# Substitutions in a nanobody against FlhF

The target is the flagellar biosynthesis regulator FlhF from Phyllobacteriaceae.

Target sequence, possibly a single domain: MLNFAYLDALEDDQSSARDSERQIYQKALDLINEAECGEASIGARSEAIHFNIRMWSFFMEDLARPDNACAAEFKAGFISVGIFVLKRLQAMRNDPKLDFTAVKEINETILAGLGRENENLS

Starting nanobody, numbered sequentially: QVQLVETGGGLVQPGGSLKLSCAASGSTSNILYMGWYRQAPGKQRELVATMNVVGEINSEDSVKGRFTISRDNAKNTVYLQMNSLKPEDTAVYYCNALSVDGRLVQYWGQGTQVTVSS

The two are predicted to dock like this:
């Protein structure tokens, strides 16, 4: 059910789909930033980890669908990034010394690439 | 648009070493990973090694311990140090990059020939 609603939003038009993706990555980063704040609530780290796991798991499942038309090398490349992110997030559950630096940089890189054209001036 | 240029290929004897370089130029912001694939005659292109934007390495089992991927952050360049080369390593080696520019985009270099021959 959730996959159909999300896919419907993405298929309406390309501009609307990119706005939705930016919003999801922005929320993932907002939760990380809240968890890194000096006044972060007790559950903030766990909430940031959980949301980022759900977001990346969803994207990985979508790319793994048999009817996904993307080239195999293209899918393998992005999937390898996602596998790294998910493995890091799972490790963070069990090791409070591991921080969000790697996950944050990957999410920021993607968000910037989906970002505003006027800021990049192409 | 990103341009990838490979250098460092050549002919080498079994057991020898080569170091490949891949320089990225153009719109290099937002590259998620760079790395190397290879294609032997009559075979499909296969992964050799990649390094993502945070420095994590993914490499194929048959080259682990013999090939090392590294990066020069200042030059937007990745390297593949190939040691203990075997005839089965003979292939065209292609640089590959995955970037985000409104969407995910793959870039490929022209390839550089590596020939390992006794």
């Amino acid at each position: 059910m959730l996959n159909f609603a999300y896919l419907d939003a993405l298929e309406d038009d390309q501009s609307s789909a990119r706005d939705s993706e930016r919003q999801i990555y922005q929320k993932a980063l907002d939760l990380i930033n809240e968890a890194e704040c000096g006044e972060a609530s007790i559950g903030a780290r766990s909430e940031a980890i959980h949301f980022n796991i759900r977001m990346w798991s969803f994207f990985m499942e979508d790319l793994a669908r048999p009817d996904n038309a993307c080239a195999a090398e293209f899918k393998a490349g992005f999937i390898s990034v996602g596998i790294f992110v998910l493995k890091r997030l799972q490790a963070m559950r069990n090791d409070p010394k591991l921080d969000f630096t790697a996950v944050k940089e990957i999410n920021e890189t993607i968000l910037a690439g989906l970002g505003r054209e006027n800021e990049n001036l192409s | 648009q990103v341009q990838l240029v490979e250098t460092g290929g050549g002919l080498v004897q079994p057991g020898g070493s080569l170091k490949l370089s891949c320089a990225a130029s153009g719109s290099t912001s937002n590259i998620l990973y760079m790395g190397w694939y290879r294609q032997a005659p009559g075979k499909q292109r296969e992964l050799v090694a990649t390094m993502n934007v945070v420095g994590e390495i993914n490499s194929e089992d048959s080259v682990k311990g013999r090939f090392t991927i590294s990066r020069d952050n200042a030059k937007n360049t990745v390297y593949l140090q190939m040691n203990s080369l075997k005839p089965e390593d003979t292939a065209v080696y292609y640089c590959n990059a995955l970037s985000v520019d409104g969407r995910l985009v793959q870039y490929w270099g022209q390839g550089t020939q590596v020939t390992v021959s006794s």

Every structure and binding verdict here comes from computation, not experiment.

## p.Asn52Asp

In the starting nanobody, the first reference, CDR2 residue Asn52 grazes target Phe84. When p.Asn52Asp is introduced, predicted binding declines, and the reference stands. The mutant has no reliable pose, but a charge may be costly beside an aromatic ring.

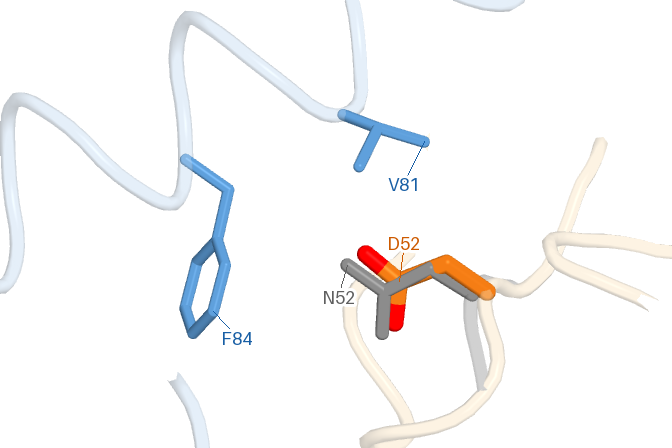
p.Asn52Asp, with the old side chain gray, the new one orange, and target Val81 and Phe84 blue. Only one of the repeated predictions is pictured each time, with dashes for its possible hydrogen bonds; the text follows the consensus of the predictions, so the two can differ.

## p.Tyr33Asn

Tyr33 in CDR1 rests against target Gly77. Predicted affinity for the p.Tyr33Asn mutant goes up, making it the reference. Asn33 hydrogen-bonds to the backbone of target Gly77 and packs against target Val81. A short amide probably suits the backbone that glycine leaves accessible.

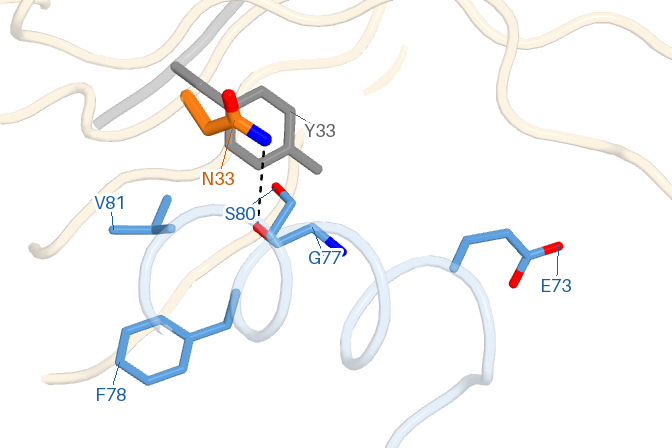
p.Tyr33Asn beside target Gly77 and Val81.

## p.Leu32Tyr, p.Val54Tyr and p.Asp101Glu

Binder Leu32 contacts target Thr109 and Ile110, and binder Val54 sits among target Phe84, Ala102, Glu105 and Ile106. CDR3's Asp101 skims target Gly113, Arg116 and Glu117. Once these substitutions are in the sequence, predicted affinity is far lower, so none is kept. No dependable pose emerges; the tyrosines may be too bulky.

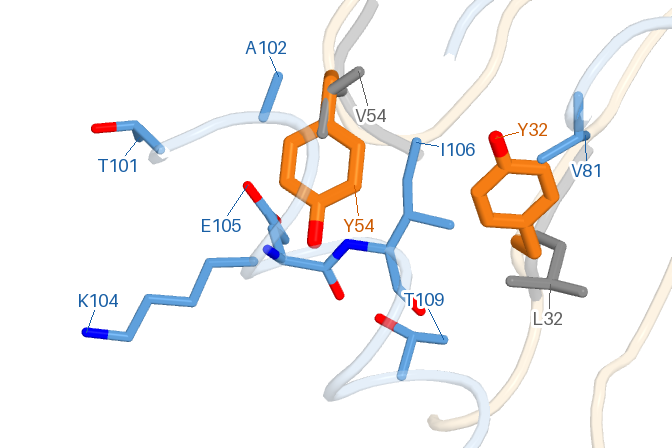
p.Val54Tyr and p.Leu32Tyr, laid onto the reference pose, near target Ala102, Ile106 and Thr109.

## p.Asn33Arg, p.Val53Phe and p.Val54Phe

Binder Asn33 bonds to target Gly77, while both CDR2 valines touch target Ile106. The thing to know about this set is that it greatly weakens the modelled interaction, and it is dropped. Placement is uncertain, though three larger side chains could crowd the interface.

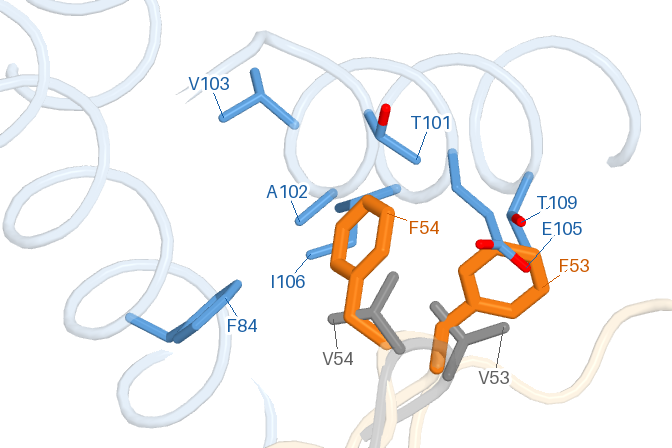
p.Val54Phe and p.Val53Phe, laid onto the reference pose, near target Phe84 and Ile106.

## p.Asn30Gly

Asn30 in CDR1 lies against target Gly113. If p.Asn30Gly is introduced, the computed verdict is impairment, and the reference stays. Gly30 only brushes target Thr109 and Arg116. Binder Ser27 gains contact with target Arg116, and binder Lys75 a salt bridge to target Glu105, but binder Asn33 and Asn58 lose target Val81 and Ser80, respectively. This suggests that the nanobody shifts.

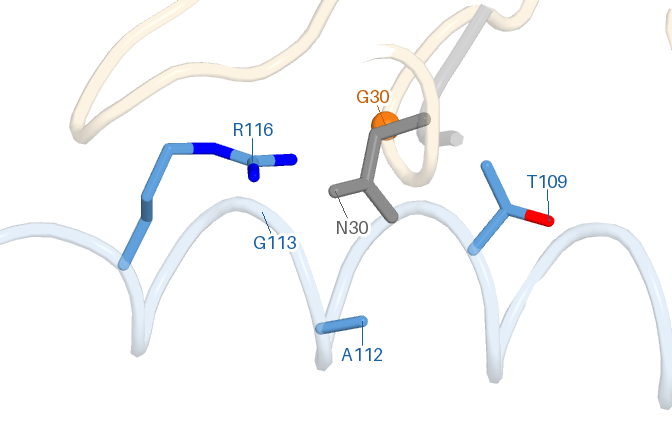
p.Asn30Gly near target Thr109, Gly113 and Arg116.

## p.Ser29Glu, p.Asn52Leu and p.Val53Leu

Binder Ser29 has no steady partner, Asn52 grazes target Val81, Phe84 and Ile106, and binder Val53 contacts that same isoleucine. It would seem that these substitutions leave predicted affinity higher, and the mutant becomes the reference.

Glu29 forms a salt bridge with target Arg116, Leu52 packs against target Val81 and Phe84, and Leu53 reaches target Glu105 and Thr109. Charge pairing and added nonpolar contact plausibly outweigh the packing again lost by binder Asn33 and Asn58, although no single substitution can be credited.

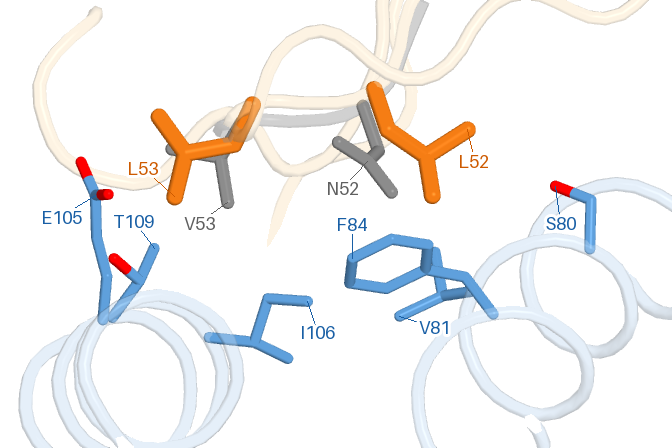
p.Asn52Leu and p.Val53Leu with target Val81, Phe84, Glu105 and Thr109.

## p.Asn30Gly, p.Asp101Asn and p.Leu104Val

Binder Asn30 now hydrogen-bonds to the backbone of target Thr109 and touches Gly113. In CDR3, Asp101 pairs with target Arg116 but lies near the like-charged Glu117, while binder Leu104 contacts target Phe74 and Phe78. When all three substitutions enter the reference, predicted binding improves, and they are carried forward.

Gly30 and Asn101 make only glancing contacts, and Val104 keeps both phenylalanines. Target Arg116 gains packing from binder Glu29 and a backbone hydrogen bond with binder Val100. Relief of charge repulsion may contribute. Since p.Asn30Gly alone was unfavorable, its effect either depends on context or is outweighed here.

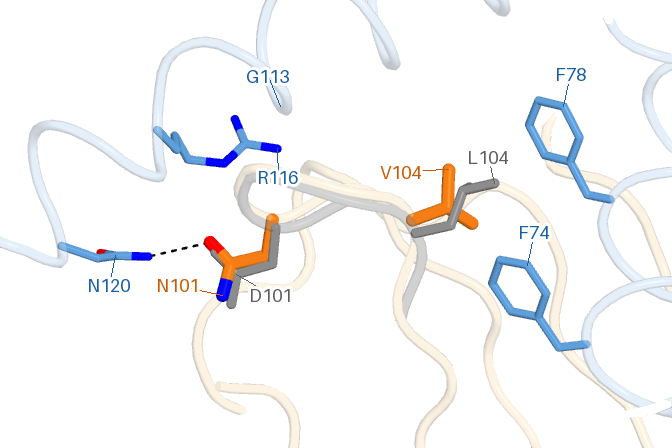
p.Asp101Asn and p.Leu104Val with target Phe74, Phe78 and Arg116.

## p.Gly30Ala, p.Leu52Phe and p.Leu98Phe

Binder Gly30 skims target Thr109 and Arg116. CDR2's Leu52 covers target Val81 and Phe84, and CDR3's Leu98 meets target Phe74, Gly77 and Phe78. Predicted affinity for this mutant goes down sharply, and it is discarded. Without a trustworthy pose, poor accommodation of the rigid rings remains a guess.

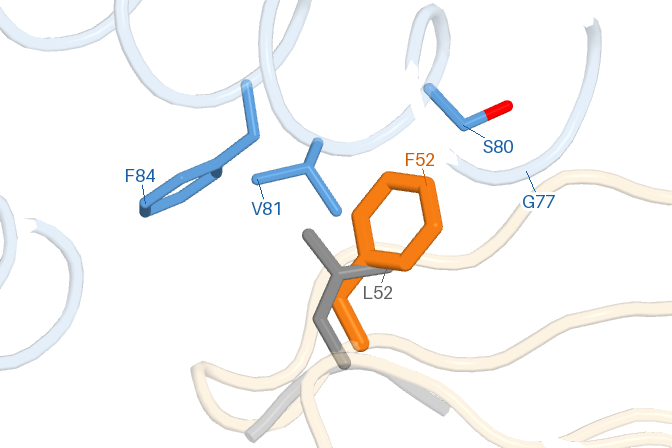
p.Leu52Phe beside target Val81 and Phe84.

## p.Ile31Ala, p.Val100Tyr and p.Gly102Gln

Binder Ile31 brushes target Thr109. In CDR3, Val100 nestles against target Ile110, Gly113 and Leu114, and binder Gly102 shares a backbone-to-backbone hydrogen bond with target Gly113. Once the substitutions are in place, expected affinity is much lower, and the reference stands. The pose is unresolved; larger side chains may hold CDR3 away from the target helix.

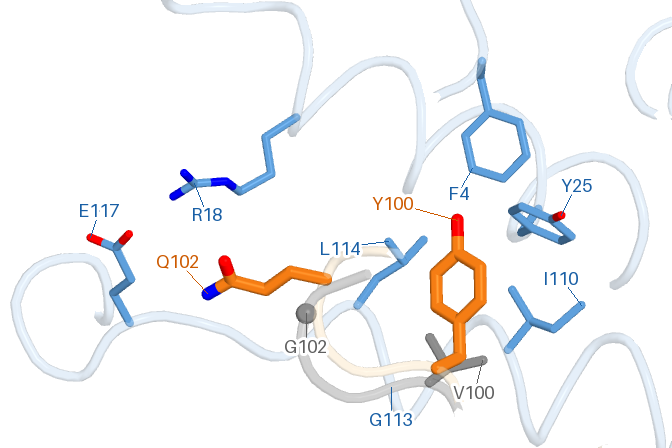
p.Val100Tyr and p.Gly102Gln near target Ile110, Gly113 and Leu114.

## p.Leu52Glu, p.Val54Thr and p.Val100Met

Binder Leu52 and Val54 share target Phe84, while binder Val100 lies against target Ile110, Gly113 and Leu114. The point about this combination is that it severely weakens the predicted interaction, so it is not retained.

Glu52 trades target Val81 and Phe84 for a hydrogen bond and contact with Ser80. Thr54 loses target Glu105, and binder Leu32 loses target Phe78, whereas Met100 preserves valine's contacts. Lost hydrophobic packing is a likely cause.

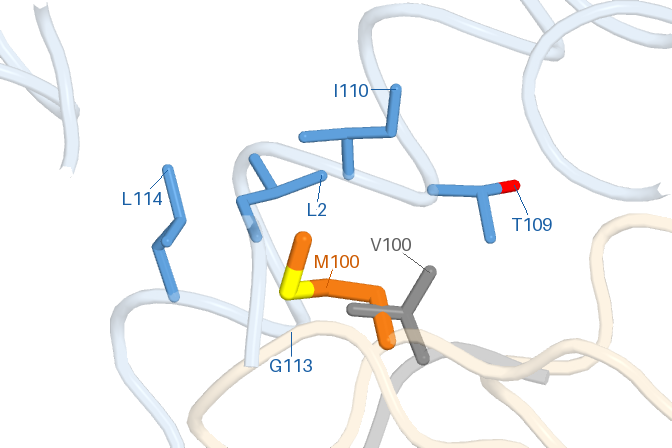
p.Val100Met with target Ile110, Gly113 and Leu114.

## p.Leu53Glu, p.Asn101Asp and p.Val104Leu

Binder Leu53 contacts target Glu105 and Thr109. In CDR3, Asn101 lightly touches the target around Arg116, and Val104 meets target Phe74 and Phe78. If these substitutions are made, the predicted verdict is impairment, and the reference is unchanged.

Glu53 hydrogen-bonds to target Thr109 but brings its charge near target Glu105, suggesting repulsion. Asp101 does not recover its salt bridge, and Leu104 keeps the same partners.

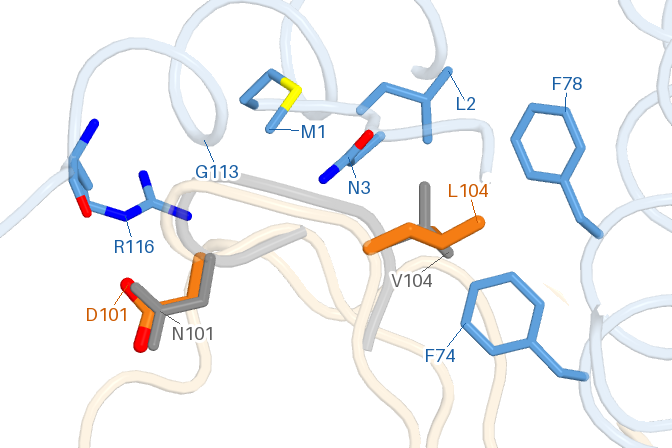
p.Val104Leu and p.Asn101Asp with target Phe74, Phe78 and Arg116.

## p.Gly30Asn, p.Leu52Asn and p.Val100Ile

Binder Gly30 makes little contact, Leu52 covers target Val81 and Phe84, and binder Val100 fits beside target Gly113. These substitutions appear to leave computed affinity far lower, and they are set aside. No convincing pose results, but losing leucine's nonpolar surface could contribute.

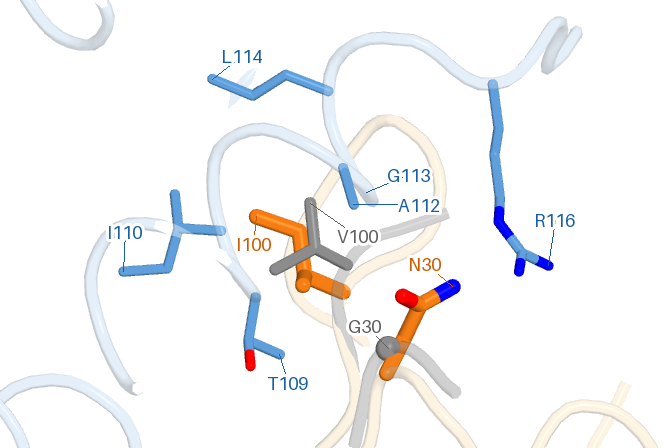
p.Val100Ile and p.Gly30Asn near target Thr109, Ile110 and Gly113.

## p.Ile57Thr

Ile57 in CDR2 has no lasting contact with the target. When p.Ile57Thr is introduced, predicted binding holds roughly steady, and the reference keeps isoleucine. Thr57 also lacks a partner, which probably explains the indifference.

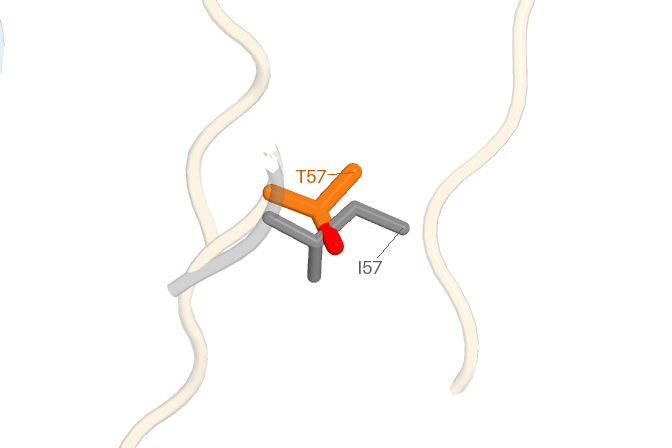
p.Ile57Thr, with no target residue close enough to draw.

## p.Val100Arg, p.Asn101Glu and p.Val104Gly

Binder Val100 and Val104 cover nonpolar target residues, including Ile110 and Phe78, while binder Asn101 grazes target Glu117. Predicted affinity for this mutant falls steeply, and it is rejected. Its placement is unreliable, but burying arginine, adding an acid near target Glu117 and removing a packing side chain could each be costly.

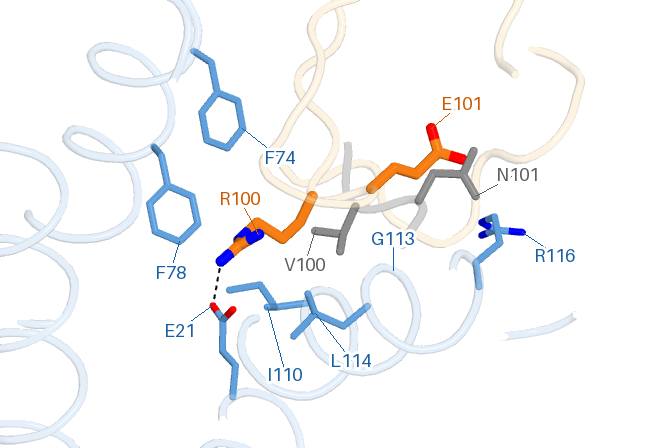
p.Val100Arg and p.Asn101Glu near target Ile110, Leu114 and Arg116.

## p.Leu52Phe, p.Val54Ser and p.Leu98Asp

Binder Leu52 and Val54 both contact target Phe84, and binder Leu98 lies against target Phe74, Gly77 and Phe78. Once these substitutions are present, modelled affinity is far lower, and the reference remains. No clear pose is found; serine and aspartate are presumably poor partners for these aromatic surfaces.

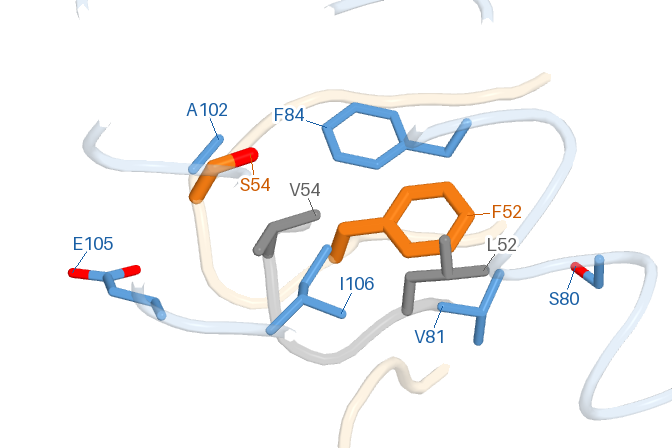
p.Leu52Phe and p.Val54Ser near target Val81, Phe84 and Ile106.

## p.Leu32Lys, p.Val54Phe and p.Gly102Arg

Binder Leu32 spans target Phe78, Thr109 and Ile110, binder Val54 adjoins target Ala102 and Ile106, and binder Gly102 bonds to target Gly113. What matters about this set is that it greatly weakens the predicted interaction, and it is dropped. The geometry is uncertain, leaving buried charge and crowding as possible causes.

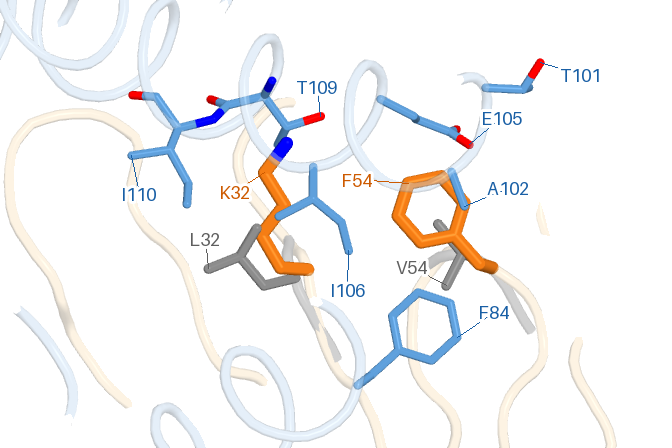
p.Val54Phe and p.Leu32Lys, laid onto the reference pose, near target Phe84, Ile106 and Ile110.

## The best design and what the target favors

The best design carries p.Ser29Glu, p.Asn30Gly, p.Tyr33Asn, p.Asn52Leu, p.Val53Leu, p.Asp101Asn and p.Leu104Val. It is predicted to bind far better than the starting nanobody, with a confidently modelled interface.

Final sequence: QVQLVETGGGLVQPGGSLKLSCAASGSTEGILNMGWYRQAPGKQRELVATMLLVGEINSEDSVKGRFTISRDNAKNTVYLQMNSLKPEDTAVYYCNALSVNGRVVQYWGQGTQVTVSS

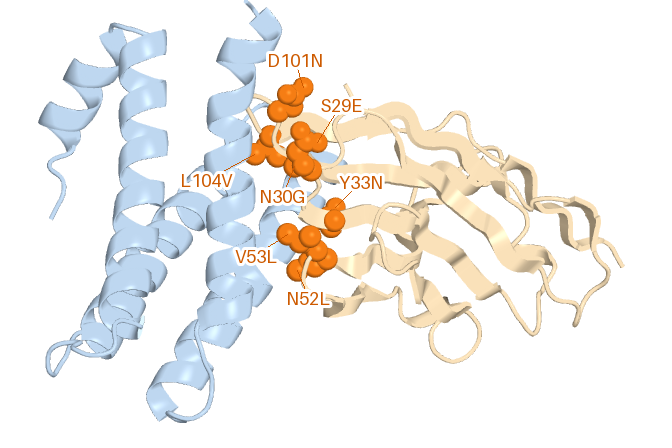
The final complex, with the target pale blue, the binder pale orange and side chains that differ from the start as orange spheres.

The predictions favor medium-sized aliphatic side chains against this helical, largely nonpolar surface. Binder Leu32, Leu98 and Val104 gather around target Phe78, and binder Val100 covers target Ile110 and Leu114. Binder Leu52, Leu53 and Val54 span the patch formed by target Val81, Phe84, Ile106 and their neighbors.

Polar groups are favored where they have a specific partner. Binder Asn33 and Gly102 bond to the backbone at target Gly77 and Gly113, and binder Glu29 and Lys75 pair with target Arg116 and Glu105. Of the retained substitutions, only p.Tyr33Asn shows a benefit in isolation.

The predictions disfavor acids at binder positions 52 and 53, and aromatic or charged replacements at 32, 54, 98 and 100. Most of these warnings come from combined substitutions, often without a reliable pose, so they argue for preserving compact hydrophobic packing more firmly than they exclude any one residue.